Interviewer: The target is a glycosyltransferase family 2 protein from Bacteroidaceae: MNTPLVSIIIPAYNATEYIEAMLDCIIGQTYKNIEVILINDGSTDDTLDKIQKYASLDSRIVVLDVPNGGVSHARNLGIKRAKEENLLFFFDSDDIVDAYAVEHCINYMASNHTPCGHLWV

The starting binder is a nanobody: QVQLQESGGGLVQAGGSLRLSCAASGSISSLEFMDWDRQAPGKQRELVATIYQSGSIEYADSVKGRFTISRDNAKNTVYLQMNSLKPEDTAVYYCNAYERITERFLKGYWGQGTQVTVSS

Co-folded model of the target and the binder:
Amino acid sequence: MNTPLVSIIIPAYNATEYIEAMLDCIIGQTYKNIEVILINDGSTDDTLDKIQKYASLDSRIVVLDVPNGGVSHARNLGIKRAKEENLLFFFDSDDIVDAYAVEHCINYMASNHTPCGHLWV
Amino acid sequence: QVQLQESGGGLVQAGGSLRLSCAASGSISSLEFMDWDRQAPGKQRELVATIYQSGSIEYADSVKGRFTISRDNAKNTVYLQMNSLKPEDTAVYYCNAYERITERFLKGYWGQGTQVTVSS
Repeated sequence: MNTPLVSIIIPAYNATEYIEAMLDCIIGQTYKNIEVILINDGSTDDTLDKIQKYASLDSRIVVLDVPNGGVSHARNLGIKRAKEENLLFFFDSDDIVDAYAVEHCINYMASNHTPCGHLWV
Repeated sequence: QVQLQESGGGLVQAGGSLRLSCAASGSISSLEFMDWDRQAPGKQRELVATIYQSGSIEYADSVKGRFTISRDNAKNTVYLQMNSLKPEDTAVYYCNAYERITERFLKGYWGQGTQVTVSS
């Protein structure tokens, strides 16, 4: 199988302390065919500014800037933005993952015909 | 900068109907989609219905066949016609709009909500 598009959905609320480290992990993934859907869930700190800076540097990043509605609502908005819902990864704004996390998950799914939806942190 | 104002909520008996309205007071020509959400006490916010700029429509399974979303382009207003109402439909209903600022940046706006109470 080719490298299907993977949608990575990340809600962020007042995540200034963690968001840059997490985004560095995501843009550095060995699996390149990704879109990164960042939902700024009404942050009151400089989270949005940091997210927008990353979006200006990496064209795979899409930003949804919305009033605060909670993590479940933010995730649902990310799902709505994603074109296909069968290859979705959900990361928290404070997650740290190794560079192979997405690639290994995709390879596991292809070998076992089962979903692999979680982080190795 | 879209401002949204919901109206049309109220108290109704089970089996009854209500029509909610959402009037936009700013330009909506750049909106990608609008939706209605609801939140019952102690529960998470739940999507009810979406209308896209294209005219495409989506509904939550729990309201299919009973609720209808529509749009009046001349009045910049979105409606939610709610028929065959059940006590489980009791919630605050919110109108939301999503504006595409750039190819990769969407900004969302929410109204203040309108209460719908369905008595058994």

Where do they meet?

Designer: With each chain numbered sequentially, the binder's CDR3 pairs backbone to backbone with a target strand at Val63 and Asp65. CDR1 and CDR2 meet the target's helical Lys80, while the framework covers target Pro67 to Gly69, Ser72 and His73. These structures and all effects on binding are a prediction model's presumably reasonable guesses, not measurements.

Interviewer: What does F33I/Y98F/Y109L do?

Designer: Binder Phe33 rests on target Lys80, Tyr98 lies against Leu77, and Tyr109 grazes Pro67. The variant underperforms in silico. It has no reliable docked arrangement, so contacts cannot show which change is responsible.

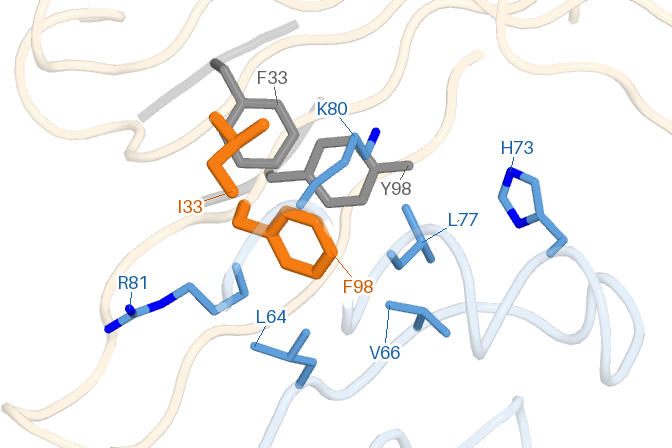
Y98F and F33I near target Leu77 and Lys80, with old side chains gray, new ones orange and target residues blue. These views use one predicted model apiece and draw its polar contacts as dashes; the discussion ignores those that don't recur across predictions.

Interviewer: And Y52F, in CDR2?

Designer: Tyr52 only brushes target Lys80. Predicted binding is about the same, so the parent sequence stays. Phenylalanine makes no lasting contact, suggesting the hydroxyl matters little here.

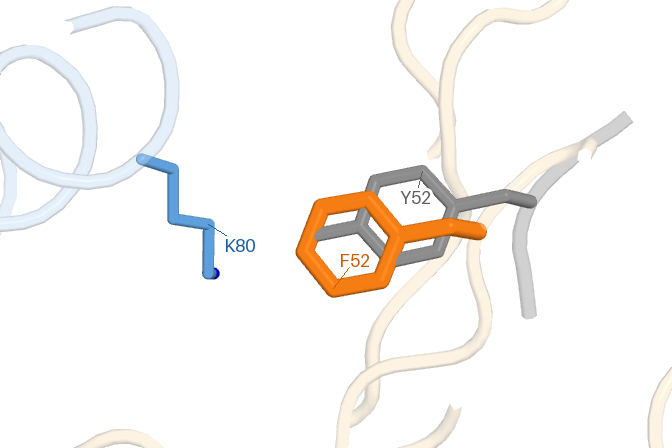
Y52F beside target Lys80.

Interviewer: What about L106I, in CDR3?

Designer: Leu106 forms backbone hydrogen bonds with target Val63 and Asp65 and leans on Leu64. The variant comes out far ahead in the prediction and becomes the parent sequence. Isoleucine makes the same contacts, so they don't explain the gain. Its beta-branched side chain may favor the extended shape that strand pairing needs.

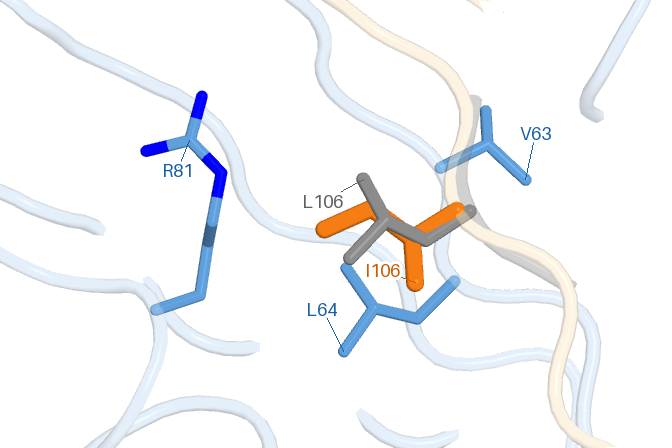
L106I with target Val63, Leu64 and Arg81.

Interviewer: How does D35Q fare?

Designer: Asp35, in CDR1, forms a salt bridge with target Lys80 in the starting design, though it hardly reaches it in this parent sequence. The change is predicted to impair binding severely. Glutamine skims target Leu77, and binder Phe33 loses Lys80. The negative charge may help hold that lysine in place.

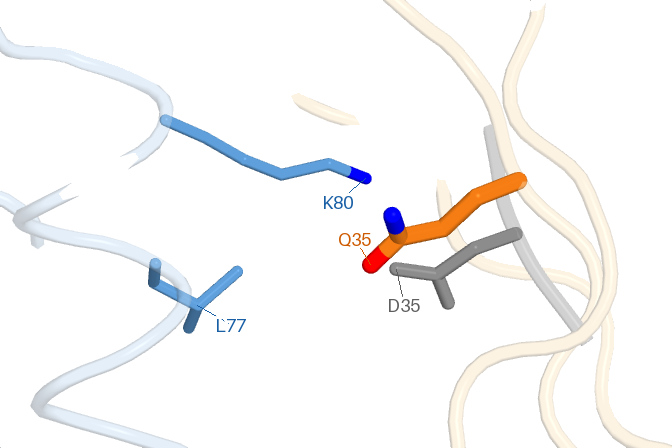
D35Q with target Leu77 and Lys80.

Interviewer: What happens with R104W?

Designer: Arg104, in CDR3, hydrogen-bonds to the backbone of target Ala55 and Ile61, lies against Ser59 and Val62, and pairs its own backbone with Val63. This variant is predicted to bind far worse. Tryptophan keeps the pairing and meets target Ala55 and Ser56, while binder Phe105 gains target Gln52. That packing apparently cannot replace arginine's side-chain hydrogen bonds.

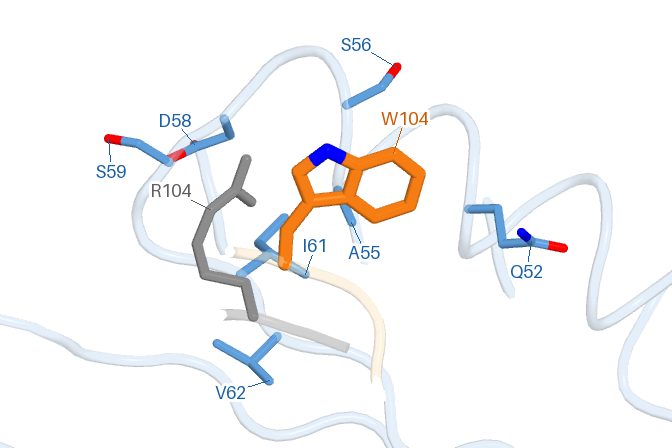
R104W with target Ala55, Ser56 and Ile61.

Interviewer: And next door, F105Y?

Designer: Phe105 sits against target Val63 and Asp65. Tyrosine outperforms it in silico and joins the parent sequence. The ring keeps both contacts and adds a hydrogen bond to Asp65, so the new hydroxyl probably accounts for the gain.

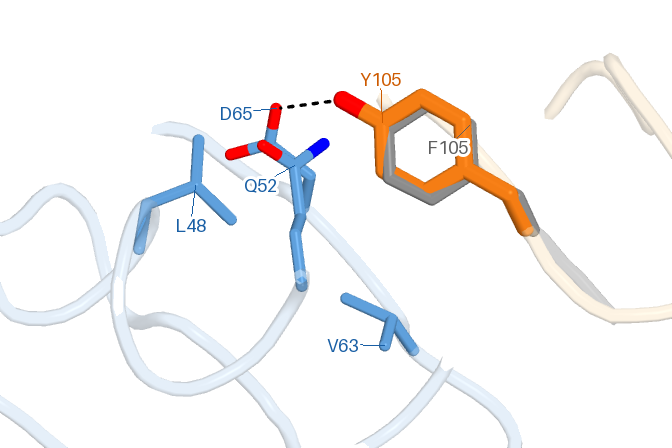
F105Y with target Val63 and Asp65.

Interviewer: What comes of Y98V/R104M/K107N?

Designer: Binder Tyr98 touches target Val66 and Leu77, Arg104 now bonds to the backbone of Asp58 as well as Ala55 and Ile61, and Lys107 forms a salt bridge with Asp65. The variant falls far behind in the prediction. No dependable binding geometry emerges. Losing a ring and two positive charges may remove too many anchors, but their effects cannot be separated.

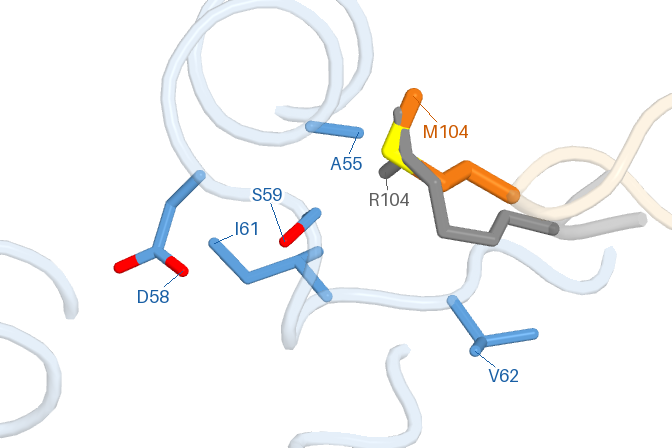
R104M with target Ala55, Asp58 and Ile61.

Interviewer: And R104K/Y105M/G108E?

Designer: Arg104 holds those same backbone groups, Tyr105 engages target Val63 and Asp65, and Gly108 pairs with the backbone of Asp65. The combination underperforms badly in silico. Its placement on the target is uncertain. Glutamate near Asp65 might be repelled, though any of the changes could be responsible.

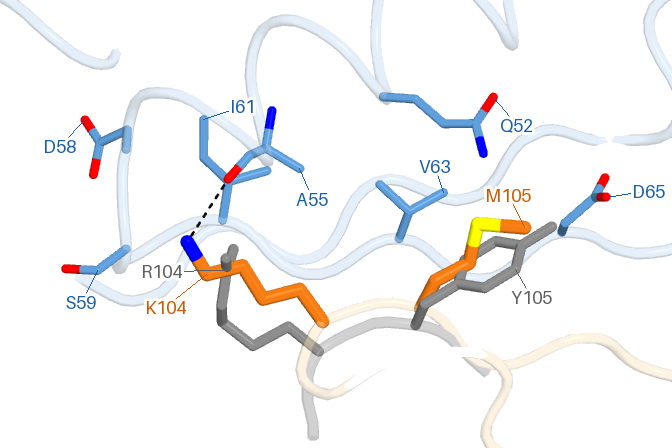
R104K and Y105M with target Ile61, Val63 and Asp65.

Interviewer: What does D35F do?

Designer: In this parent sequence, Asp35 has its salt bridge to target Lys80. Phenylalanine is predicted to impair binding greatly. It lies against target Leu77 and Lys80, while binder Glu32 gains a salt bridge to Arg81 and Trp110 reaches Val66. However, binder Phe33 loses Leu77, Tyr98 loses Val66, and Lys107 loses its bridge to Asp65. A bulky neutral ring seems to unsettle the wider interface.

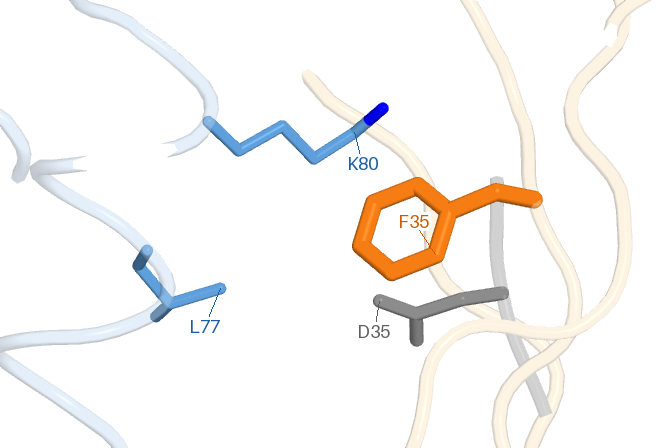
D35F with target Leu77 and Lys80.

Interviewer: How about R104Y?

Designer: Arg104 bonds to target Ala55, Asp58 and Ile61 and rests on Ser59 and Val62. The variant comes out behind in the prediction. Only the backbone pairing with Val63 survives. Like tryptophan, tyrosine presumably cannot match arginine's ability to donate several hydrogen bonds at once.

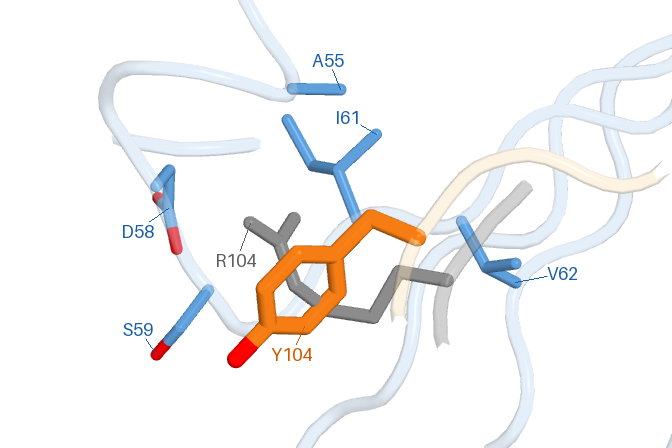
R104Y with target Ala55, Asp58 and Ile61.

Interviewer: What about Y52F/S56R/E103P?

Designer: In CDR2, Tyr52 grazes target Lys80 and the binder's Ser56 has no stable contact. In CDR3, Glu103 just reaches target Arg81. Together the changes are predicted to improve binding, and all enter the parent sequence. Phe52 now settles against Lys80, Arg56 has no steady partner, and Pro103 still only brushes Arg81. Proline may stiffen the loop, but since Y52F alone is neutral in an earlier background, no single change can take the credit.

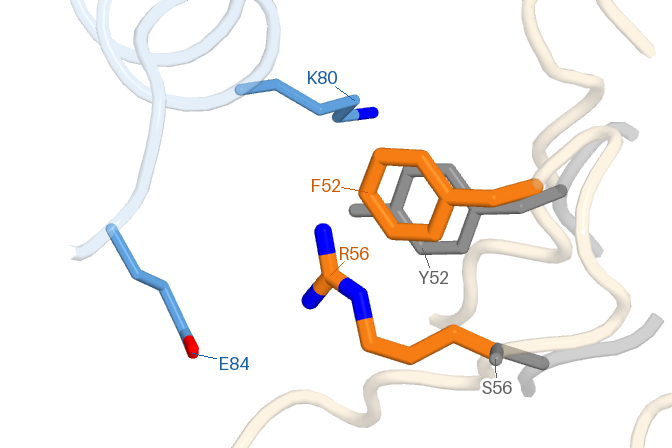
Y52F and S56R with target Lys80 and Glu84.

Interviewer: And Y105K?

Designer: Tyr105 covers target Val63 and Asp65 and hydrogen-bonds to the latter. The lysine variant is predicted to bind worse. It keeps only a faint touch on Val63 and forms no salt bridge with Asp65, suggesting that opposite charge is no substitute for the ring and hydroxyl.

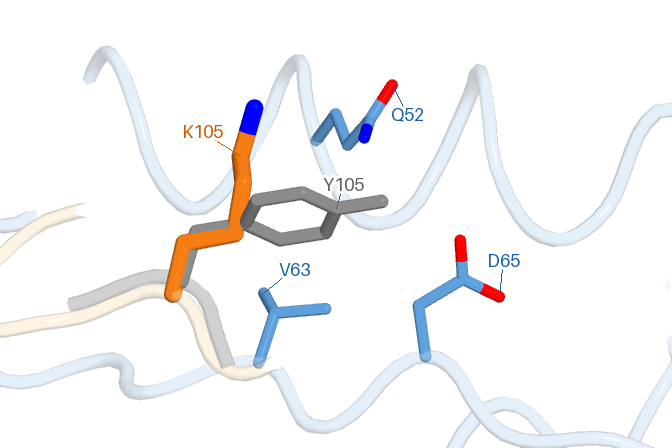
Y105K with target Gln52, Val63 and Asp65.

Interviewer: How does N96G/Y98N/Y105F compare?

Designer: In CDR3, Asn96 has no persistent contact, Tyr98 meets target Val66 and Leu77, and Tyr105 holds Val63 and Asp65. In silico, the variant underperforms by a wide margin. Gly96 and Asn98 make no steady contact, and Phe105 keeps its packing without the hydrogen bond. Binder Asp37 gains packing against target His73, and Leu47 against Asn76 and Leu77, but Asp35 loses its bridge to Lys80. The binder may shift along the helix, with no one change clearly responsible.

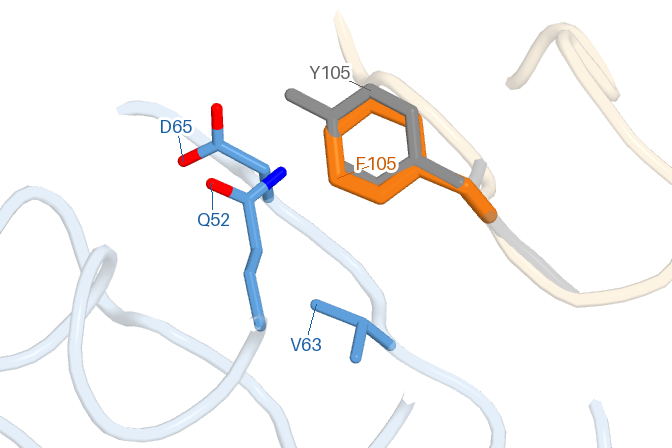
Y105F with target Gln52, Val63 and Asp65.

Interviewer: What does I57L do?

Designer: Ile57, in CDR2, has no regular contact with the target. The prediction is essentially level, and the parent sequence stays. Leucine finds no partner either, which probably explains the indifference.

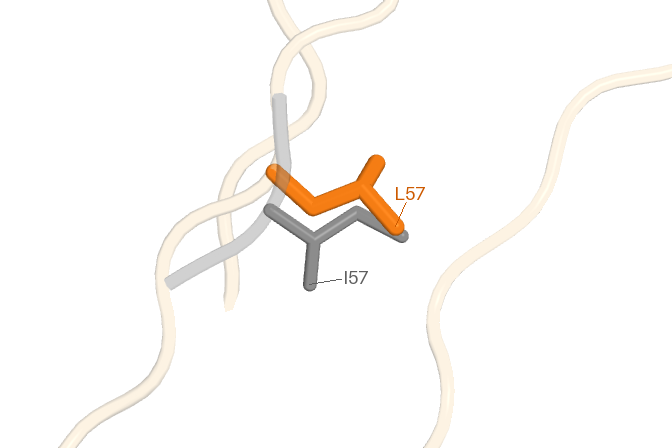
I57L, with no target residue close enough to draw.

Interviewer: And D35Y?

Designer: Asp35 again pairs with the charge of target Lys80. The variant is predicted to bind much worse. Tyrosine contacts target Leu77 and binder Glu58 picks up Lys80, but binder Phe33 loses Leu77 and Lys80, and Thr50 loses its hydrogen bond to Lys80. As with glutamine and phenylalanine, removing the small acid appears to disturb the contacts around that lysine.

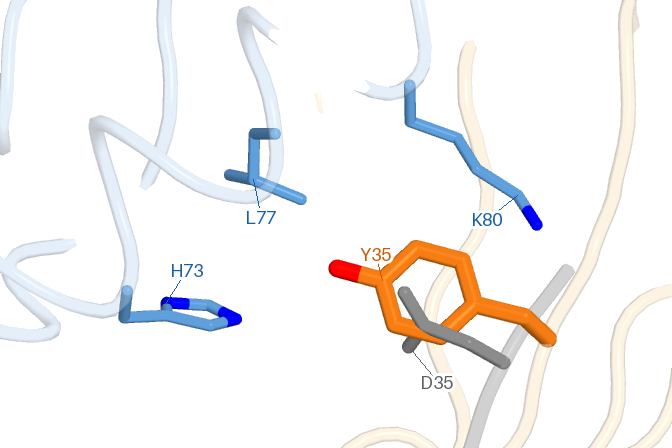
D35Y with target His73, Leu77 and Lys80.

Interviewer: Which design is best overall?

Designer: The one carrying Y52F/S56R/E103P/F105Y/L106I, which has a confidently modelled interface and is predicted to bind far better than the start: QVQLQESGGGLVQAGGSLRLSCAASGSISSLEFMDWDRQAPGKQRELVATIFQSGRIEYADSVKGRFTISRDNAKNTVYLQMNSLKPEDTAVYYCNAYERITPRYIKGYWGQGTQVTVSS

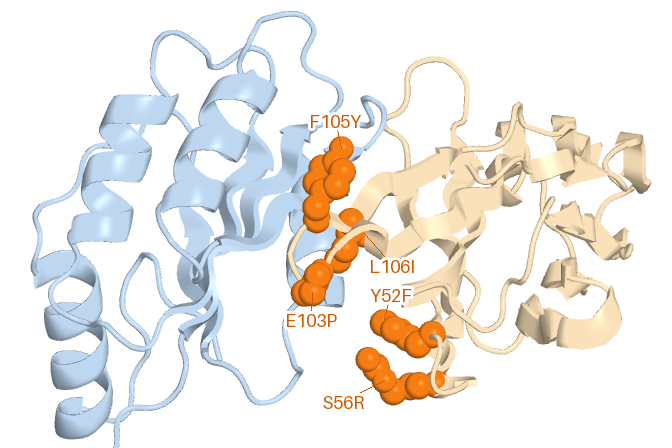
The final complex, with the target pale blue, the binder pale orange and the changed side chains as orange spheres.

Interviewer: So what does this target want from a binder?

Designer: The predictions favor a CDR3 that pairs with target Val63 and Asp65 through the backbones of binder positions 104, 106 and 108. They prefer arginine at 104 to bond with the target's backbone, tyrosine at 105 for packing plus a hydrogen bond, and isoleucine over leucine at 106. Binder Lys107 adds a salt bridge to Asp65.

On the helix, they favor surrounding target Lys80 with the binder's acidic Asp35, aromatic Phe33 and Phe52, and polar Thr50, while Tyr98 covers target Val66 and Leu77. Framework Asp37, Gln44, Arg45 and Trp110 also carry contacts, though no variant tests them. The predictions argue against neutral replacements at 35, aromatics at 104, lysine at 105, and replacing several CDR3 anchors at once.